# Reshaping a nanobody against an OBG-type G domain

A lone proline, set within a helix among lysines and aliphatic side chains, is the most distinctive residue of this binding site. The target is an OBG-type G domain-containing protein from the Microgenomates group, possibly just one domain of it, and the binder is a nanobody of 123 residues. None of these nanobodies has been made or assayed, so every structure and outcome is computed.

Target sequence: MPHVEKTEILIHCIDAAAENPKKIYETVRNEFKQFNPLLLNKLEIILITKTDLVSEKKLKEIIPILKKIKKEVLTYSLYNQESIAVLKQKIKDSLKAKA

Starting nanobody: QVQLQESGGGLVQAGGSLRLSCAASERDDDIDYMGWFRQAPGREREFLAQINWRTGSTYYAESVKDRTTISRDNAKNTVYLEMNNLNADDTGIYFCAASLVYTPGDERAYLYWGQGTQVTVSS

The two are predicted to dock like this:
Amino acid sequence: MPHVEKTEILIHCIDAAAENPKKIYETVRNEFKQFNPLLLNKLEIILITKTDLVSEKKLKEIIPILKKIKKEVLTYSLYNQESIAVLKQKIKDSLKAKA
Amino acid sequence: QVQLQESGGGLVQAGGSLRLSCAASERDDDIDYMGWFRQAPGREREFLAQINWRTGSTYYAESVKDRTTISRDNAKNTVYLEMNNLNADDTGIYFCAASLVYTPGDERAYLYWGQGTQVTVSS
């Protein structure tokens, strides 16, 4: 947790296969609140991971659920080289907007 | 239900430019991103560009970023794709698509797709 306190952006990873992704998200947010409420004010990105391991149907189910949280949502897969470049660019753009 | 319609395709001379339009039938408040893809005959669909409706922020595929511009006109619910210095490899069907998430190259994350518009580049 010490490294999280120095972070400009929180990247919240949620596995694409998660059965209850909103509950997983809320559990982690509650832990941040209890540890250090200032973490809740940082810019947050929700990263749906391992998207290559789930069906298109599952992916289309999880995306709207997480989008309702009203944070920026990205998909990510280690087998998609573009997804690394996309994440890097999004982080750069988010840091410019904060500045 | 949002419907997307591409226009502006056709025959273009090599070295020329294209300007495609994608009109959305209505605004869906949950859709944040619009993107352009293309598909040459016998090839996989290729990501070209994405724009955020709200902010205007853009993302381009490396292979085309030096000659491609995506833009928007929110009053018309329309996004545009401009590409310069066309060559025969640019021939294909160009698709507009809409997504809830920032994932430009992952076509599985795009929920709505247009029917496509043909662009043919002649020498």
């Amino acid at each position: 947790m010490p490294h999280v306190e120095k972070t400009e952006i929180l990247i919240h990873c949620i596995d694409a296969a998660a059965e209850n992704p909103k509950k997983i998200y809320e559990t982690v947010r509650n832990e941040f609140k209890q540890f250090n409420p200032l973490l809740l004010n940082k810019l947050e990105i929700i990263l749906i991971t391992k998207t290559d391991l789930v069906s298109e149907k599952k992916l289309k189910e999880i995306i709207p659920i997480l989008k309702k949280i009203k944070k920026e949502v990205l998909t990510y897969s280690l087998y998609n080289q573009e997804s690394i470049a996309v994440l890097k660019q999004k982080i750069k753009d988010s840091l410019k907007a904060k500045a | 239900q949002v419907q997307l319609q591409e226009s502006g395709g056709g025959l273009v001379q090599a070295g020329g430019s294209l300007r495609l339009s994608c009109a959305a039938s209505e605004r869906d408040d949950d859709i944040d991103y619009m993107g352009w893809f293309r598909q040459a005959p016998g090839r996989e669909r290729e990501f070209l560009a994405q724009i955020n409706w709200r902010t205007g922020s853009t993302y381009y595929a490396e292979s085309v970023k030096d000659r491609t511009t995506i833009s928007r006109d929110n009053a018309k619910n329309t996004v545009y794709l401009e590409m310069n210095n066309l060559n025969a490899d640019d021939t294909g069907i160009y698709f507009c698509a809409a997504s809830l998430v920032y994932t430009p190259g992952d076509e599985r994350a795009y929920l709505y797709w247009g029917q496509g518009t043909q662009v043919t580049v002649s020498s």

Nanobody residues are numbered sequentially along the chain, without an antibody numbering scheme. Each mutant is built on the current lead, the best design so far, and compared with it. The first lead is the starting nanobody, which the model cannot place reliably on the target.

## Mutant 1

What happens with S57->E + Y102->W + L111->Q, the first edit in CDR2 and the other two in CDR3?

Prediction: The modelled interface improves, and the nanobody now has a defined position. Its W102 forms backbone-to-backbone hydrogen bonds with V73 and T75 of the target's strand, while the large indole lies against the target's L74, V86 and K90. Binder E57 makes a salt bridge with that same K90, although it also comes near the target's acidic E72 and D93. Binder Q111 only grazes target K60 and I63.

Strand pairing, hydrophobic contact and charge pairing could all contribute, and this mutant cannot separate them. All three edits are carried forward.

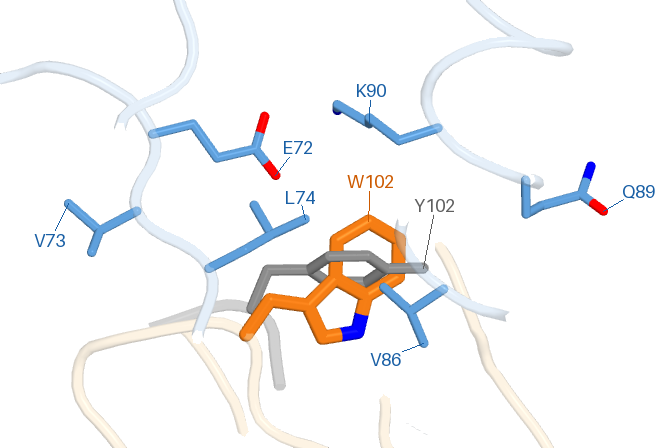
Y102->W is shown with target E72, V73, L74, V86, Q89 and K90, with the old side chain gray, the new one orange and the target's residues blue. Throughout, dashed lines are the polar contacts of just the one model drawn; some don't hold up in repeat predictions, and the text doesn't count them.

## Mutant 2

How does the current lead respond to A109->I, a larger, branched side chain in CDR3?

Prediction: Predicted affinity is lower. The binder's alanine rests against L59 in a target helix, but with isoleucine the model finds no dependable placement. Isoleucine ought to suit a leucine neighbour chemically, so the known contact does not explain the loss. The edit is dropped.

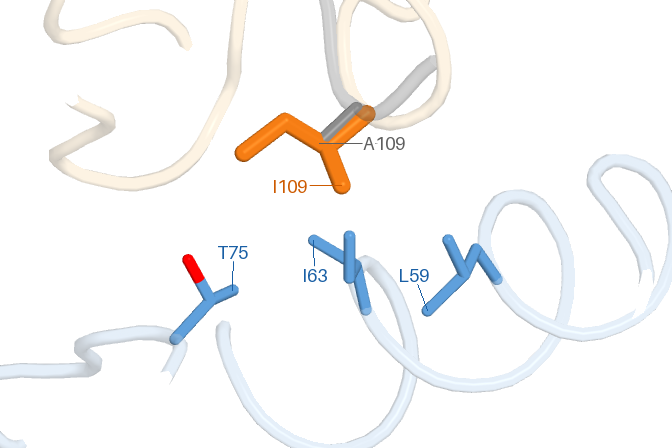
A109->I is shown with target L59, I63 and T75.

## Mutant 3

What follows from R108->P, which puts a proline into CDR3?

Prediction: The modelled interface deteriorates sharply. Binder R108 donates hydrogen bonds to the backbone of target T51 and V54 and lies along target E56 and L59. The proline mutant has no reliable binding position. Proline offers neither arginine's reach nor its hydrogen-bond donors, and it restricts the loop's backbone, any of which could account for the result. R108 stays.

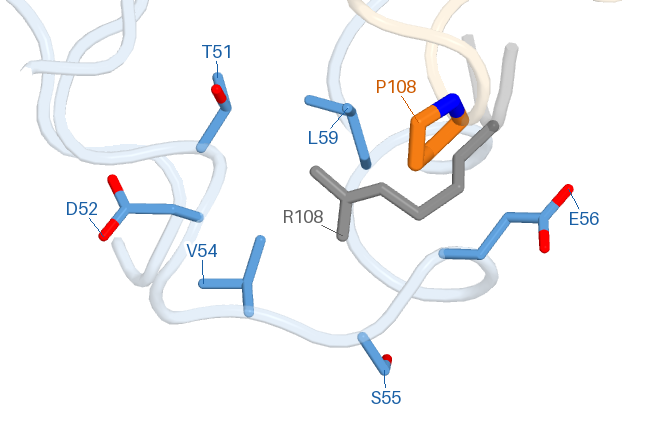
R108->P is shown with target T51, D52, V54, S55, E56 and L59.

## Mutant 4

In CDR1, what is the effect of exchanging one aromatic ring for another with Y33->H?

Prediction: Predicted affinity is much lower. Binder Y33 hydrogen-bonds to target E72, in the loop leading into the strand, whereas the histidine mutant cannot be placed with confidence. The shorter histidine may fail to reach the glutamate, or it may support the nanobody's own loops less well. The current lead keeps its tyrosine.

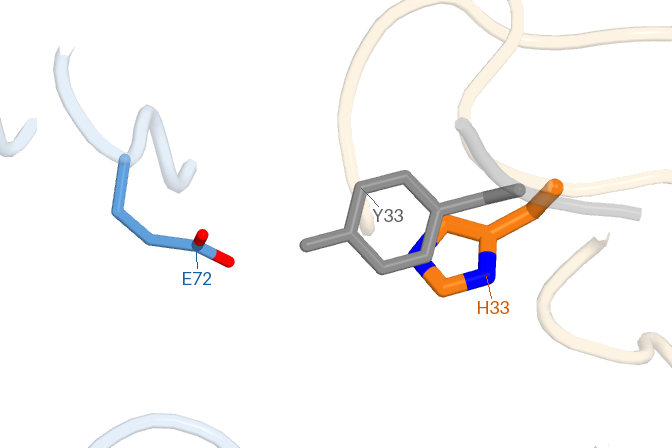
Y33->H is shown with target E72.

## Mutant 5

What does W53->I do by replacing a bulky aromatic in CDR2 with an aliphatic residue?

Prediction: The modelled interface improves. Neither side chain keeps a consistent contact with the target, so the contacts offer no explanation. An indirect effect on the shape of the binding loops is possible. This mutant becomes the current lead.

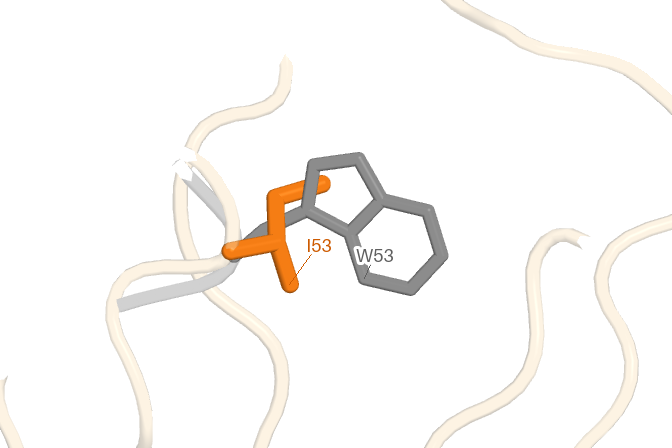
W53->I is shown with no target residue close enough to be drawn.

## Mutant 6

How does D106->G, which removes a side chain from CDR3, affect the design?

Prediction: The result is lower predicted affinity. Binder D106 just brushes the target's T51, L59 and N80, and glycine makes no lasting contact. Such light contacts seem a thin explanation. Glycine also adds backbone freedom, which may loosen the loop carrying the binder's W102 and R108. The aspartate is retained.

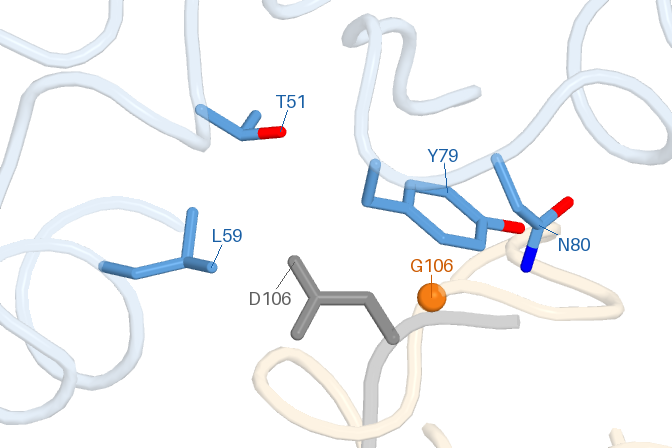
D106->G is shown with target T51, L59, Y79 and N80.

## Mutant 7

What does A109->I do in a lead that now carries I53?

Prediction: The modelled interface deteriorates severely. As before, the binder's alanine sits against target L59, and the isoleucine mutant has no trustworthy placement. The larger side chain may be hard to accommodate as this lead sits on the target, though no reliable structure is available to show it. Alanine stays.

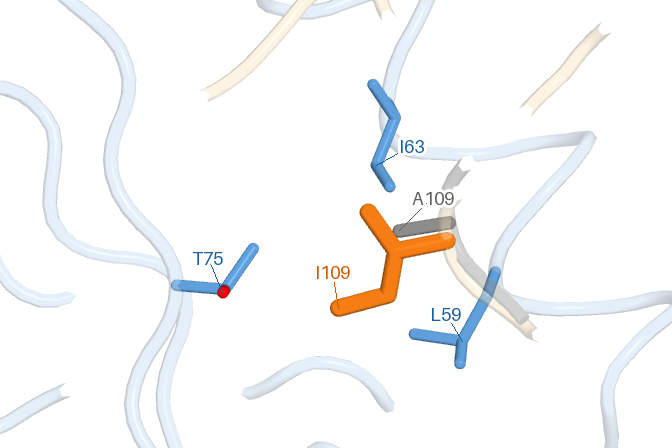
A109->I is shown with target L59, I63 and T75.

## Mutant 8

What comes of Y59->L in the nanobody's CDR2?

Prediction: Predicted affinity is higher. The tyrosine spreads over E82, A85 and V86 of a target helix, while leucine touches only V86. Elsewhere, binder E57 settles against target K90, binder W102 reaches target L87, and binder Q111 rests on target K60. In exchange, the binder loses its Y33 hydrogen bond to target E72, its T103 contact with target T75, and its firm A109 contact with target L59.

The smaller residue seems to let the nanobody reseat itself, with the tryptophan fitting more fully into its hydrophobic patch. Since the Y33 hydrogen bond proves dispensable here, its loss may not be the whole explanation for mutant 4. The leucine is carried forward.

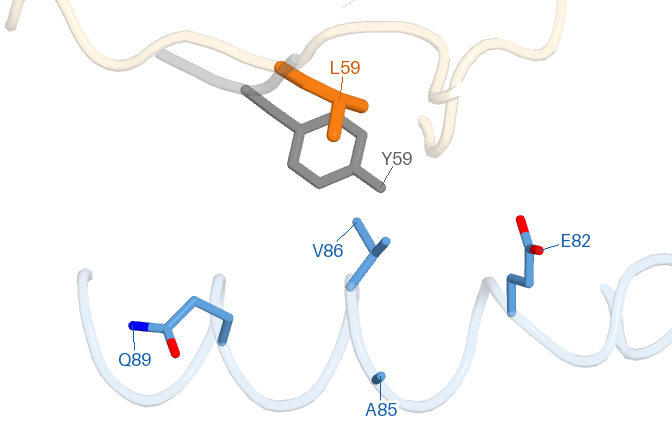
Y59->L is shown with target E82, A85, V86 and Q89.

## Mutant 9

What is the outcome of P104->L, which takes a proline out of CDR3?

Prediction: The modelled interface deteriorates. Binder P104 lies against target S83. Leucine keeps that contact and extends to target V86, but the binder's L59 loses its own contact with that valine. The two leucines may compete for one surface, and the loop may also miss proline's rigidity. The edit is not kept.

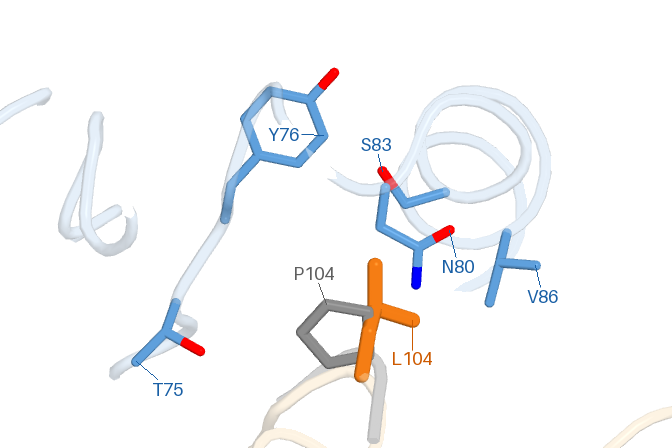
P104->L is shown with target T75, Y76, N80, S83 and V86.

## Mutant 10

How does a charge reversal in CDR1, D30->K, play out?

Prediction: Predicted affinity is essentially unchanged. Binder D30 has only glancing contact with target K67 and K70, and the lysine only skims K67. At this exposed edge, water probably screens either charge. The current lead keeps D30.

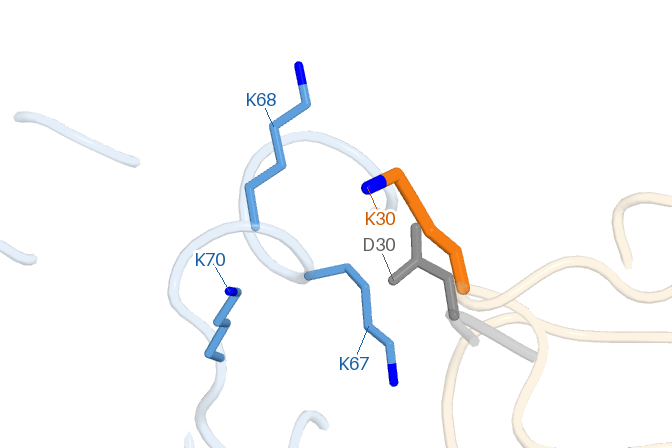
D30->K is shown with target K67, K68 and K70.

## Mutant 11

What happens when A109->E adds an acidic side chain to CDR3?

Prediction: Predicted affinity falls steeply. In the current lead, binder A109 makes only faint contact with target L59 and I63, and with glutamate the model no longer settles on a position. A carboxylate facing these aliphatic residues would have to shed water with little compensation, which is a plausible cause. The edit is discarded.

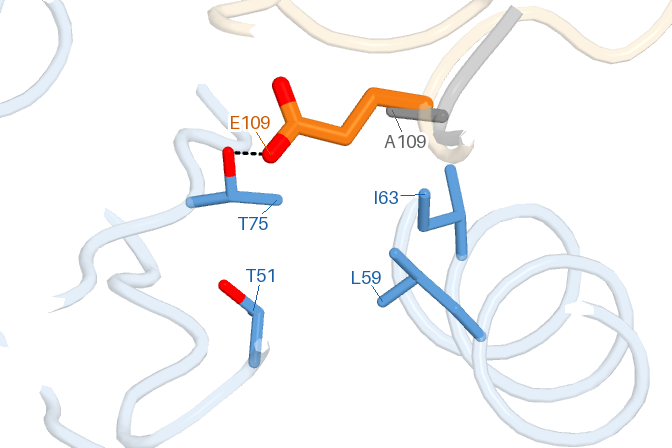
A109->E is shown with target T51, L59, I63 and T75.

## Mutant 12

What does E57->S do by restoring the starting residue in CDR2?

Prediction: The modelled interface deteriorates. Binder E57 lies alongside target K90 and forms a salt bridge with it, while the short serine makes no persistent contact. Binder T103 regains its contact with target T75, evidently too little to compensate. This reversal isolates one edit of mutant 1 and suggests that the glutamate helps in its own right, despite the target's acidic residues nearby. E57 stays.

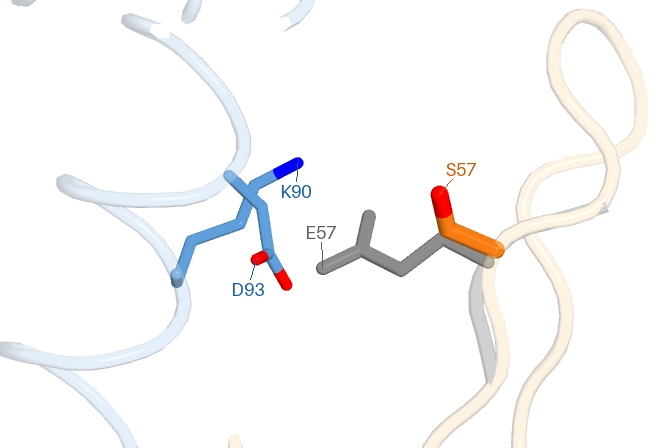
E57->S is shown with target K90 and D93.

## Mutant 13

How does the design respond to D32->R, another charge reversal in CDR1?

Prediction: Predicted affinity is far lower. Binder D32 forms a salt bridge with target K67, and arginine puts a positive charge beside that lysine instead. Attraction apparently turns into repulsion. The contrast with mutant 10 suggests that charge matters much more in a direct pair than at the fringe of the interface. D32 is retained.

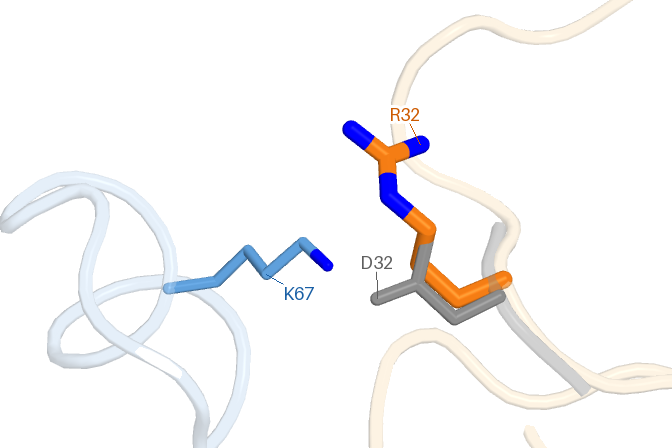
D32->R is shown with target K67.

## Mutant 14

What does A109->I do in a lead that carries both I53 and L59?

Prediction: This time the modelled interface improves. Where the binder's alanine hardly reaches target L59 and I63, isoleucine nestles against both, and against target T51 and T75. The binder gives up a hydrogen bond from its Y110 backbone to target K60, along with its Q111 contact with that lysine.

The only difference from mutant 7 is Y59->L. That edit loosens the contact at binder position 109, so it may open room that isoleucine can fill, though the evidence is indirect. Glutamate fares badly in this same lead, which points to a need for nonpolar bulk. This mutant becomes the current lead.

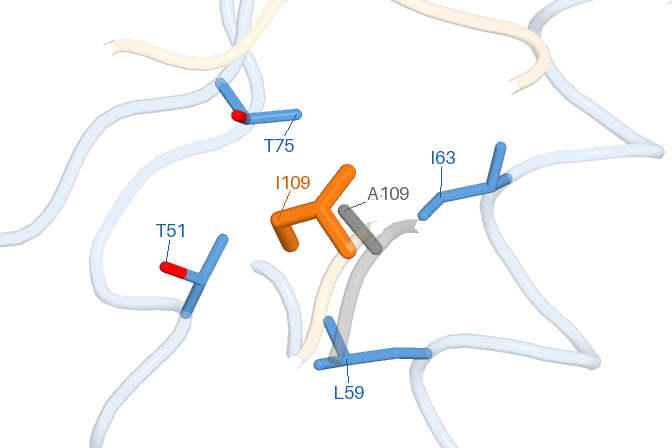
A109->I is shown with target T51, L59, I63 and T75.

## Mutant 15

What is the combined effect of D30->Q + D32->L + L59->F, spanning CDR1 and CDR2?

Prediction: The modelled interface deteriorates greatly. In the current lead, binder D30 grazes target K67, binder D32 forms a salt bridge with it, and binder L59 touches target V86. The mutant has no reliable placement. Losing the salt bridge and returning an aromatic ring to position 59 are both plausible causes, given mutants 13 and 8, but no single edit can be blamed. None is kept.

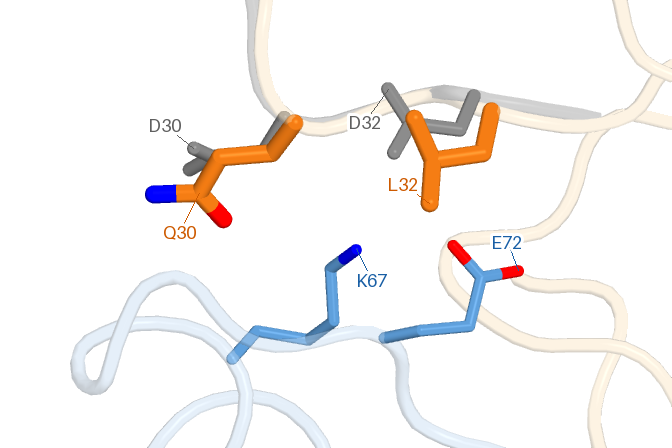
D30->Q + D32->L is shown with target K67 and E72.

## Mutant 16

What follows from L59->K in the nanobody's CDR2?

Prediction: Predicted affinity drops a long way. The binder's leucine meets target V86, and the lysine mutant cannot be positioned with any certainty. A long, charged side chain is probably a poor partner for the valine, consistent with compact, nonpolar leucine outperforming tyrosine here. The leucine stays.

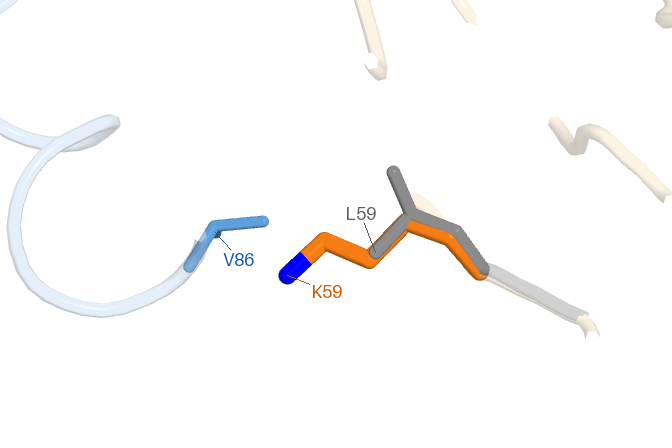
L59->K is shown with target V86, the mutant laid onto the earlier design's pose.

## The resulting design

The best design is mutant 14, carrying W53->I + S57->E + Y59->L + Y102->W + A109->I + L111->Q. Its modelled interface is far better than that of the starting nanobody and is predicted with confidence.

Final nanobody: QVQLQESGGGLVQAGGSLRLSCAASERDDDIDYMGWFRQAPGREREFLAQINIRTGETLYAESVKDRTTISRDNAKNTVYLEMNNLNADDTGIYFCAASLVWTPGDERIYQYWGQGTQVTVSS

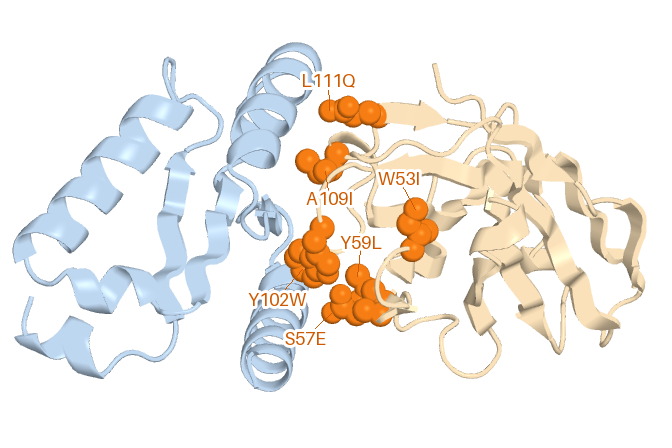
The whole final complex is shown with the target pale blue, the binder pale orange and the side chains that differ from the start as orange spheres.

## What this target wants from a binder

The predictions favor a CDR3 that pairs with the target's strand and covers the nonpolar surfaces on either side. Binder W102 bonds to the backbone of target V73 and T75 and lays its ring against L74, V86, L87 and K90, although its edit is never tested alone. Binder L100 covers target I63, K67 and the helical proline P64, and binder V101 meets target I63 and V73; neither is varied. Isoleucine at binder position 109 fills the patch at target T51, L59, I63 and T75, but is favored only once the binder has leucine at 59, facing target V86.

Around this core, the predictions favor acidic residues at binder positions 32 and 57, paired with target K67 and K90, and arginine at 108 to reach the backbone of target T51 and V54. They also prefer the binder's Y33, I53, P104 and D106 to the alternatives tried, while position 30 tolerates either charge. They disfavor a positive charge at binder position 32, lysine at 59, glutamate at 109 and proline at 108.